Engineer: The binder covers a surface of helices, strands and loops on COG2929, a protein from an Anaerolineales bacterium.

The target sequence, possibly a single domain: MNEIYHYQGINFEWDAEKDYHNQKKHGVQFRSACDLFFDPFLMTDEDWFVEGERRHHVIGITKNWQIMFVAFVWRGETIRLISARIATNIERKRYERG

The starting antibody Fv: VH: QVQLQESGPGLVAPSQSLSITCTVSGFSLTVFSVNWVRQPPGKGLEWLGMIFEDGIIFYNSALKSRLSISKDNSKSQVFLKMNSLHTDDTARYYCARFDDGDLDYWGQGTTVTVSS VL: DIVLTQSPASLSASVGETVTITCRASGNIDINLAWYQQKQGKSPQLLVYYTDKLADGVPSRFSGSGSGTQYSLKINSLQPDDFGSYYCQHMDARRTTFGGGTKLEIK

Predicted structure:
């Protein structure tokens, strides 16, 4: 099932099954990750770029002061979330340095 | 319950092709990716390739010229085809569900023997 | 391409002992490393992901650690059910790589 969430002028979407699994594996709901996209210091992590379709990987901070690693794709002007988790210590250090 | 099950030909002659079907249940191929991995008798695991939920495919570069991966989302099936078989292709072939860098569910595998 | 080198290739240990298996990467893999257990005649099973996170149902006597290019799987208080083969695995954007495996035999 595709879920659609409008937040601060941006449309987000995700598969409900993936969101449930993401919550079980990583302790993060996709809805909680959306405010990361409004982090002015959002950082791109290029290691996950996939041929044929751009899969964006970003590291950023949420309103709850959690640094997260998020994978998404663009669907027109909509951000489709693929996965979201708390950043590892190495990922956090990259974000803080740069 | 998440399950994957491989079905293949068993015995195949050299120079022929093999086709293996991975049937999945308990999850959607539009949400999770699937990898193919093989294991020759008494040896380690060798990754063959993967197909992402959106249809993007990557292959083991050493085998790419002989491999084809495809899927049918509506039938919950992933397909592996390998051409120009050698006796060295004798192995147990697995499909496994990919989730953010790891393979969390594996099928039982199917043995393919390449022998004249 | 990243190459994973496991050591030792095989080892023997007694029930109750603690063992450590290592996996060395040819380049920085940024904690993106998983461990699998394969019991004789069975499919591999995920033990550890992201270096140190236990998969569901895995006993806490298993633990993973590491960073950069050096990673380890530790098994405390070895049980009879723990013998078999262990594989490390890394995934980048384009491919999956397995280590050569470690066979754990119980004395």
């Amino acid at each position: 099932m595709n879920e659609i969430y409008h937040y601060q002028g941006i449309n987000f979407e995700w598969d409900a099954e993936k969101d449930y699994h993401n919550q079980k594996k990583h302790g993060v709901q996709f809805r909680s990750a959306c405010d990361l996209f409004f982090d002015p210091f959002l950082m791109t992590d290029e290691d996950w770029f996939v041929e044929g379709e751009r899969r964006h990987h970003v590291i950023g901070i949420t309103k709850n002061w959690q640094i997260m690693f998020v994978a998404f794709v663009w669907r027109g002007e909509t951000i489709r979330l693929i996965s979201a988790r708390i950043a590892t210590n190495i990922e956090r250090k990259r974000y803080e340095r740069g | 319950q998440v399950q994957l099950q491989e079905s293949g030909p068993g015995l195949v002659a050299p120079s022929q092709s093999l086709s293996i079907t991975c049937t999945v249940s308990g999850f959607s191929l539009t949400v999770f990716s699937v990898n193919w991995v093989r294991q020759p008798p008494g040896k380690g695991l060798e990754w063959l390739g993967m197909i992402f939920e959106d249809g993007i495919i990557f292959y083991n570069s050493a085998l790419k010229s002989r491999l084809s991966i495809s899927k049918d989302n509506s039938k919950s099936q992933v397909f592996l085809k390998m051409n120009s078989l050698h006796t060295d292709d004798t192995a147990r072939y697995y499909c496994a569900r990919f989730d953010d860098g790891d393979l969390d569910y594996w099928g039982q595998g199917t043995t393919v023997t390449v022998s004249s | 391409d990243i190459v994973l080198t496991q050591s030792p290739a095989s080892l023997s240990a007694s029930v109750g002992e603690t063992v450590t298996i290592t996996c060395r990467a040819s380049g920085n893999i940024d904690i993106n490393l998983a461990w699998y257990q394969q019991k004789q005649g069975k499919s591999p099973q995920l033990l550890v992901y992201y270096t140190d996170k236990l998969a569901d149902g895995v006993p806490s006597r298993f633990s993973g650690s590491g960073s950069g290019t050096q990673y380890s799987l530790k098994i405390n208080s070895l049980q009879p059910d723990d013998f078999g083969s262990y594989y490390c695995q890394h995934m980048d954007a384009r491919r999956t790589t397995f280590g050569g495996g470690t066979k754990l035999e119980i004395k």

What does that surface offer?

Analyst: Lys18, His21 and Lys25 form a basic helical patch, while the strands present hydrophobic Trp48 and Val50 along with Arg55 and Arg85. Numbering runs sequentially along each chain rather than following an antibody scheme. Every structure and binding effect here is computed, not measured.

Engineer: What comes of heavy S28K and F52W with light D52E?

Analyst: Predicted affinity rises, making this the parent sequence, the best so far, on which further swaps build. Heavy Ser28 only grazes target Glu17, whereas lysine forms a salt bridge with Asp15, a plausible contributor. Heavy Trp52 rests against target Arg55 as phenylalanine does, and light position 52 has no lasting contact either way.

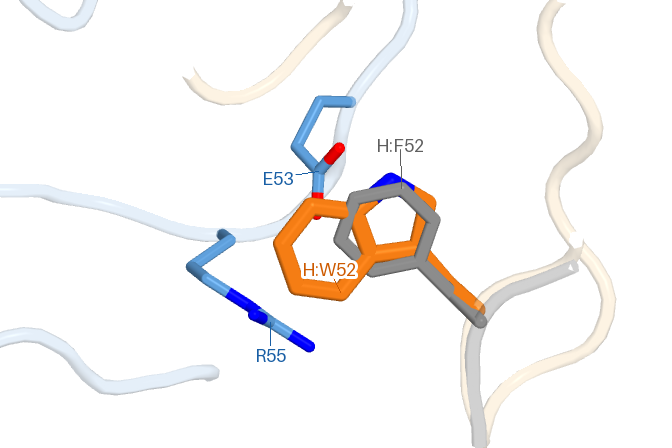
Heavy F52W near target Glu53 and Arg55, with the old side chain gray, the new one orange and target residues blue. Each close-up shows one of several predicted models, with close polar atoms joined by dashes; the text follows the consensus of the predictions, so the two can differ.

Engineer: And heavy G26S and I56L with light Y49K?

Analyst: This candidate underperforms badly in silico, with no reliable pose. In the parent sequence, heavy Gly26 brushes target Glu17, heavy Ile56 leans on Glu53, and light Tyr49 lies against Lys25. Putting lysine beside that lysine may cause repulsion.

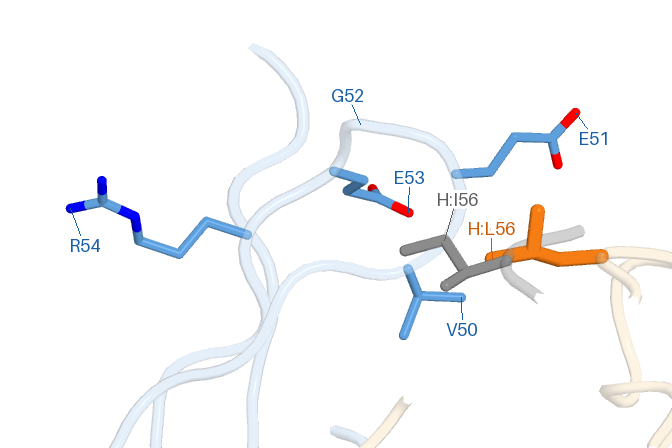
Heavy I56L near target Val50, Glu51 and Glu53.

Engineer: What about heavy K28S with light D30G?

Analyst: The pair is predicted to be harmful, and the pose becomes uncertain. It removes the side chains behind heavy Lys28's bridge to target Asp15 and light Asp30's hydrogen bond to Thr88.

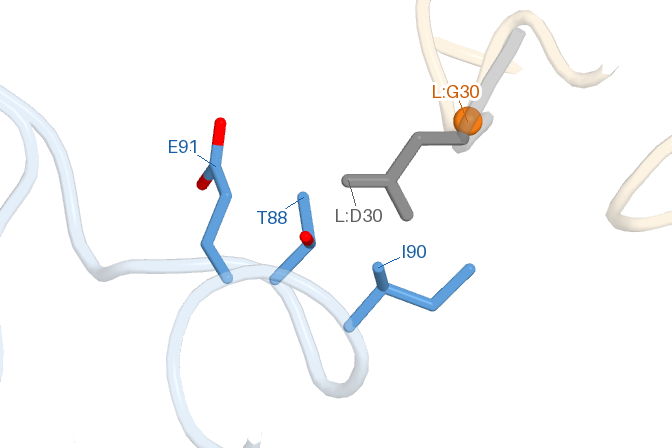
Light D30G, overlaid on the parent pose, near target Thr88, Ile90 and Glu91.

Engineer: How do heavy E53P and I56V fare?

Analyst: Predicted affinity falls sharply, leaving no dependable pose. Proline cannot replace heavy Glu53's salt bridge to target Arg55 and may distort CDR-H2. Valine also shortens the side chain touching target Glu53.

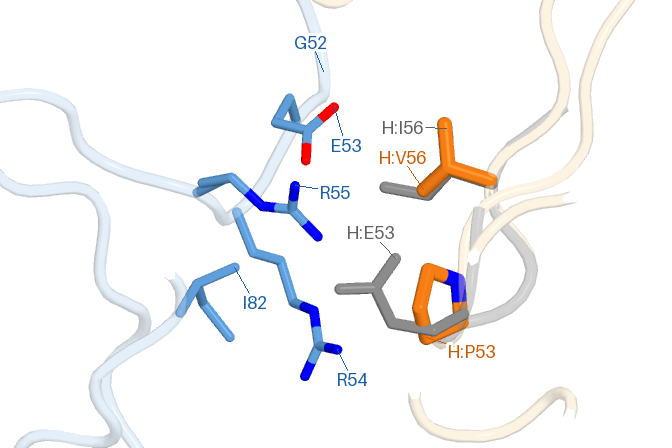
Heavy E53P and I56V, overlaid on the parent pose, near target Glu53 and Arg55.

Engineer: Suppose we take light I31L and Y49S.

Analyst: That is predicted to be very harmful, with no settled placement. Light Ile31 normally meets target Thr88, and light Tyr49 covers Lys25. Losing that broad ring may matter, though neither swap is isolated.

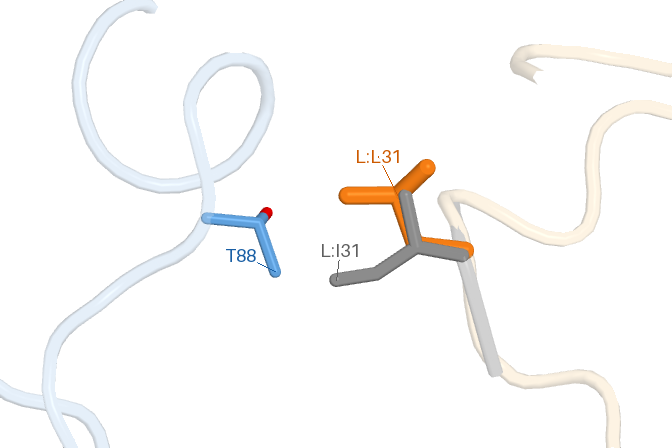
Light I31L, overlaid on the parent pose, near target Thr88.

Engineer: What if light K53N joins heavy K28S and light D30G?

Analyst: The candidate underperforms severely in silico, again without a trustworthy pose. K53N appears to deepen the pair's loss, but light Lys53 has no persistent target contact to explain why.

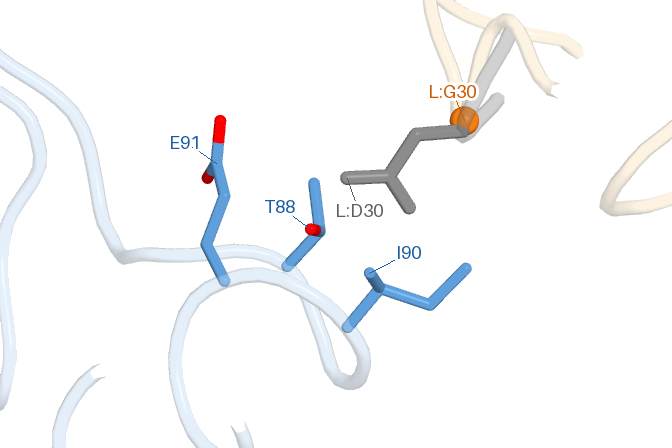
Light D30G, overlaid on the parent pose, beside target Thr88, Ile90 and Glu91.

Engineer: How about heavy D100E with light I31V and K53F?

Analyst: It outperforms in silico and becomes the parent sequence. Heavy Asp100 makes a backbone hydrogen bond with target Lys25; the longer glutamate instead bridges to Arg55 and touches Ile82 and Ser83. Light Phe53 lies across target Arg85, Ile86 and Thr88, where lysine has no stable partner, and light position 31 moves from Thr88 to Ile90 and Glu91. The whole pose shifts, pairing heavy Lys28 with target Glu17, so no single swap earns the credit.

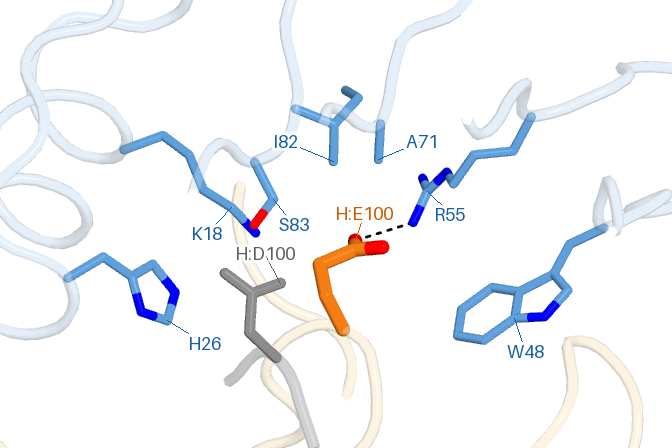
Heavy D100E among target Lys18, Arg55, Ile82 and Ser83.

Engineer: What happens with light D30G, Y49W and Y50E?

Analyst: Predicted affinity falls. Glycine removes an acid now near target Asp45 and Glu46, and light Glu50 stays against Arg85, without forming a salt bridge. Light Trp49 keeps contact with target Lys25 and His26 and reaches Arg85, but lacks tyrosine's hydrogen bond to the Lys25 backbone. That loss may contribute, as may heavy Lys28 losing its Glu17 bridge.

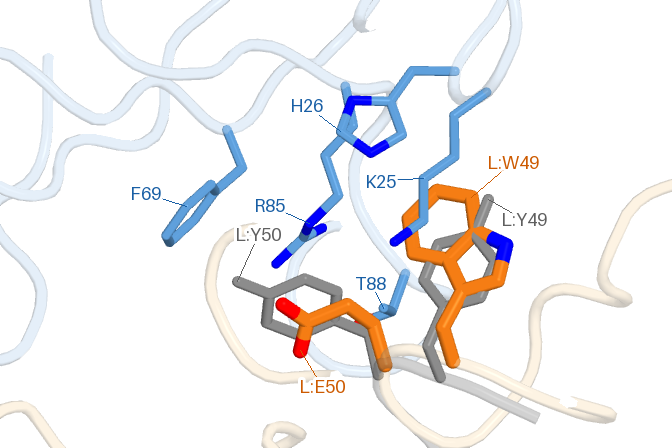
Light Y49W and Y50E near target Lys25, His26 and Arg85.

Engineer: And heavy F58K with D102K?

Analyst: A steep fall in predicted affinity follows, with no credible pose. Heavy Phe58 has no regular contact in the parent sequence, but heavy Asp102 pairs with target Lys25, so reversing its charge probably turns attraction into repulsion.

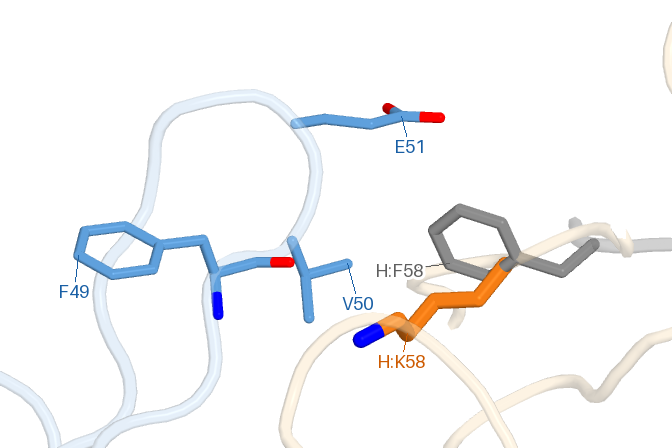
Heavy F58K near target Phe49, Val50 and Glu51.

Engineer: What about heavy F58G and D102Y at those positions?

Analyst: These too are predicted to be very harmful. Neither new residue holds onto the target, and heavy Glu100 leaves target Arg55 for the vacated Lys25. This suggests Lys25 needs its acidic partner, although both candidates also lose heavy Phe58.

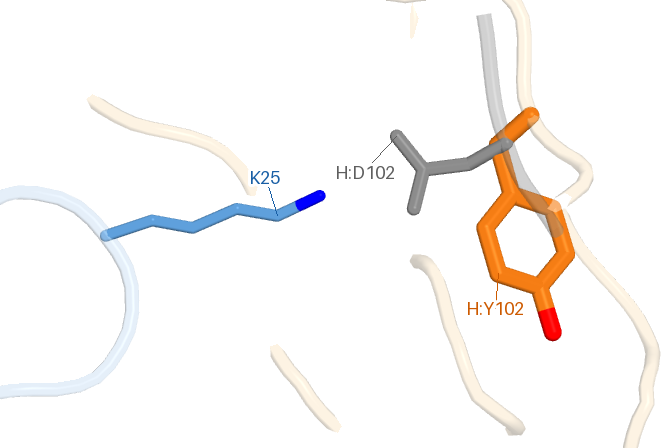
Heavy D102Y beside target Lys25.

Engineer: Where do heavy W52R and light Y50Q leave us?

Analyst: They are predicted to be harmless but no improvement, so the parent sequence stays. Heavy Arg52 gives up tryptophan's packing on target Trp48, Val50 and Arg55 and brings like charge near Arg55, while light Gln50 keeps tyrosine's contact with Arg85. The contacts don't explain this tolerance.

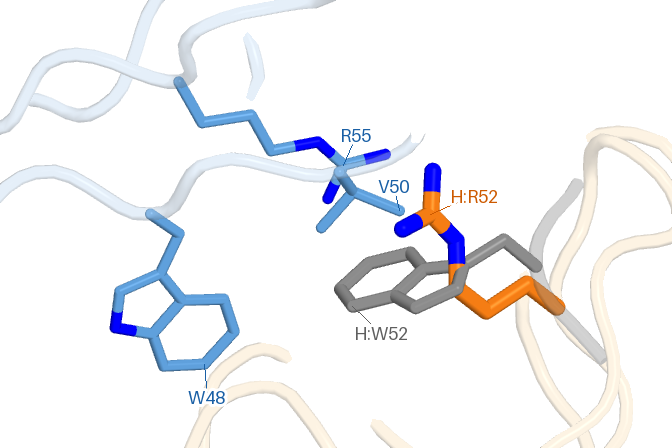
Heavy W52R near target Trp48, Val50 and Arg55.

Engineer: Consider heavy K28S with light F53M and A93S.

Analyst: That combination underperforms in silico. Heavy Ser28 hydrogen-bonds to target Glu17 but loses the salt bridge, and light Met53 keeps only Thr88 of the ring's partners. Those losses seem to outweigh light Ser93's new hydrogen bond to the target Phe49 backbone.

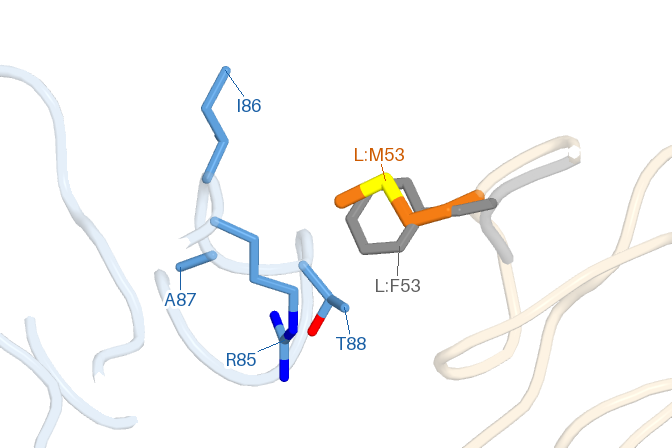
Light F53M near target Arg85, Ile86 and Thr88.

Engineer: What of heavy F27S and R97K with light D92L?

Analyst: Predicted affinity drops. Heavy Ser27 turns a glancing contact with target Glu17 into a hydrogen bond, but heavy Lys97 lacks arginine's bond to His21, and light Leu92 loses a faint touch on Trp48. Heavy Val31 and Phe32 also stop packing against the Lys18 helix, perhaps because Phe27 supports their loop.

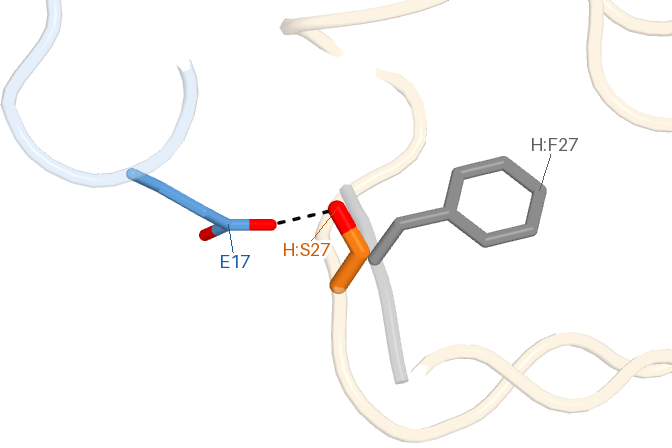
Heavy F27S beside target Glu17.

Engineer: And heavy G101F with D104V?

Analyst: The predicted harm is large, and no convincing pose emerges. Valine removes heavy Asp104's salt bridge to target Lys25, while a bulky ring may crowd the spot where heavy Gly101 skims Trp48.

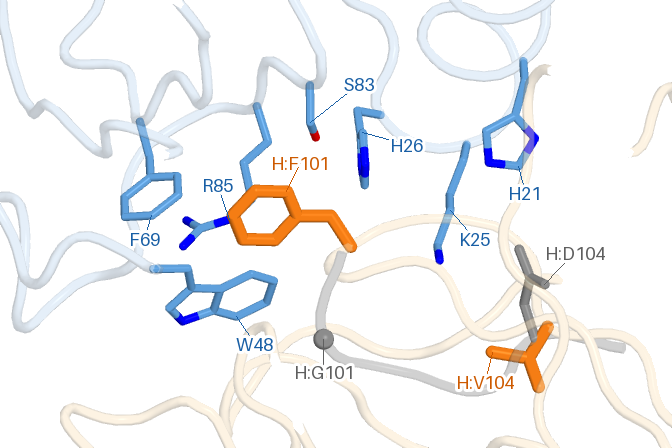
Heavy G101F and D104V, overlaid on the parent pose, near target Lys25 and Trp48.

Engineer: How do heavy F27K and W52I do with light M91V?

Analyst: They underperform greatly in silico, with the pose unresolved. Heavy Phe27 and light Met91 only brush target Glu17 and Trp48, so they may matter more for loop shape. Losing heavy Trp52's packing is a doubtful explanation alone, since the arginine candidate holds level.

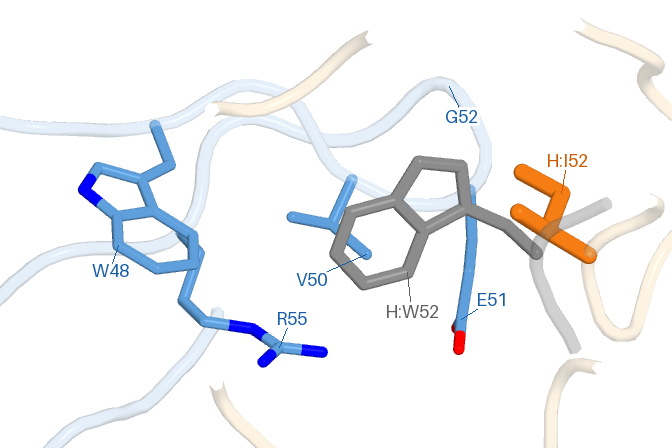
Heavy W52I near target Trp48, Val50 and Arg55.

Engineer: What about heavy D54G with light A93S?

Analyst: These swaps are predicted to be helpful and enter the parent sequence. Glycine removes an acid near target Glu53 and makes a backbone hydrogen bond to Glu51. Light Ser93 keeps alanine's contact with target Trp48 and adds a bond to the Phe49 backbone. Less repulsion and new bonds plausibly offset heavy Arg97 and Asp99 losing contact with target His21.

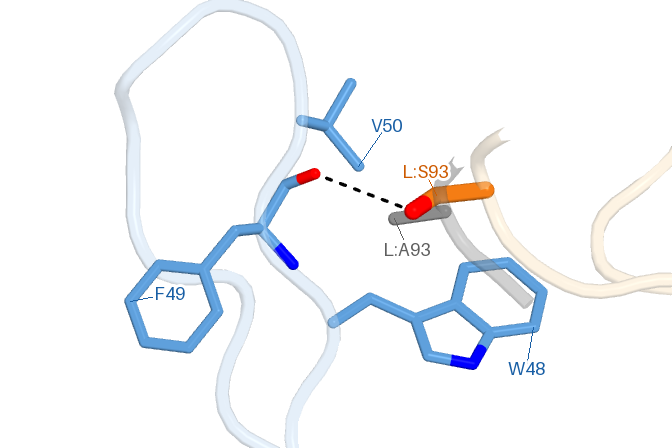
Light A93S near target Trp48, Phe49 and Val50.

Engineer: And heavy I56S with light D30G?

Analyst: Predicted affinity rises, and both carry forward. Heavy Ser56 retains isoleucine's packing and backbone bond with target Glu51 and adds a side-chain hydrogen bond. Light Gly30 contacts nothing steadily but removes the charge near target Asp45 and Glu46. D30G also appears in losing candidates, so its own share is uncertain.

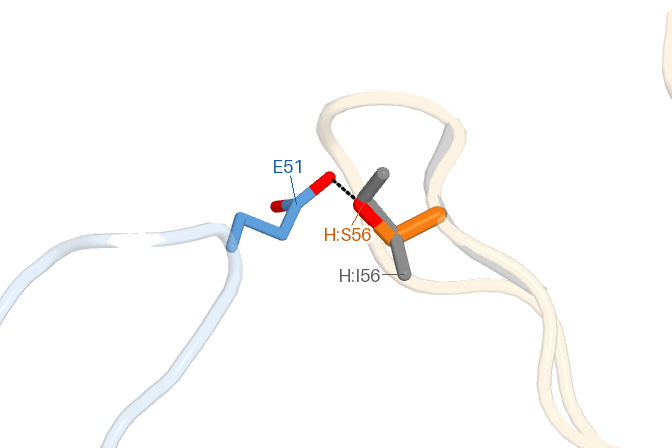
Heavy I56S beside target Glu51.

Engineer: Which design is best overall?

Analyst: That one, which far outperforms the start in silico and has a confidently modelled interface. It carries heavy S28K, F52W, D54G, I56S and D100E, plus light D30G, I31V, D52E, K53F and A93S.

Its sequence: VH: QVQLQESGPGLVAPSQSLSITCTVSGFKLTVFSVNWVRQPPGKGLEWLGMIWEGGSIFYNSALKSRLSISKDNSKSQVFLKMNSLHTDDTARYYCARFDEGDLDYWGQGTTVTVSS VL: DIVLTQSPASLSASVGETVTITCRASGNIGVNLAWYQQKQGKSPQLLVYYTEFLADGVPSRFSGSGSGTQYSLKINSLQPDDFGSYYCQHMDSRRTTFGGGTKLEIK

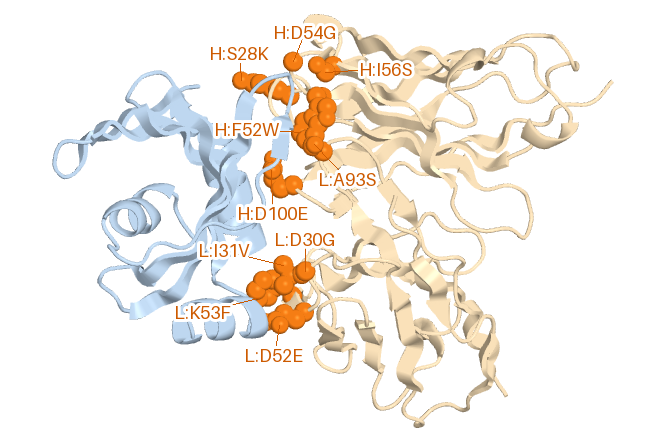
The final complex, target pale blue and binder pale orange, with side chains that differ from the start as orange spheres.

Engineer: So what does this target want from a binder?

Analyst: The predictions favor acids facing its basic residues: heavy Asp99, Asp102 and Asp104 around target Lys25, heavy Glu100 between Lys18 and Arg55, and heavy Glu53 at Arg55. They favor lysine at heavy 28 near target Glu17, and small residues at heavy 54 and 56 that hydrogen-bond to Glu51. On the light chain, they favor Tyr49 against target Lys25 and His26, Phe53 over Ile86 and Thr88, and Ser93 at the Phe49 backbone.

They disfavor removing the acids around target Lys25, placing positive charge there, or replacing light Tyr49 or heavy Phe27, and they lean against acids near target Glu53, Asp45 and Glu46. Because the swaps come in groups, each single-position preference remains an inference.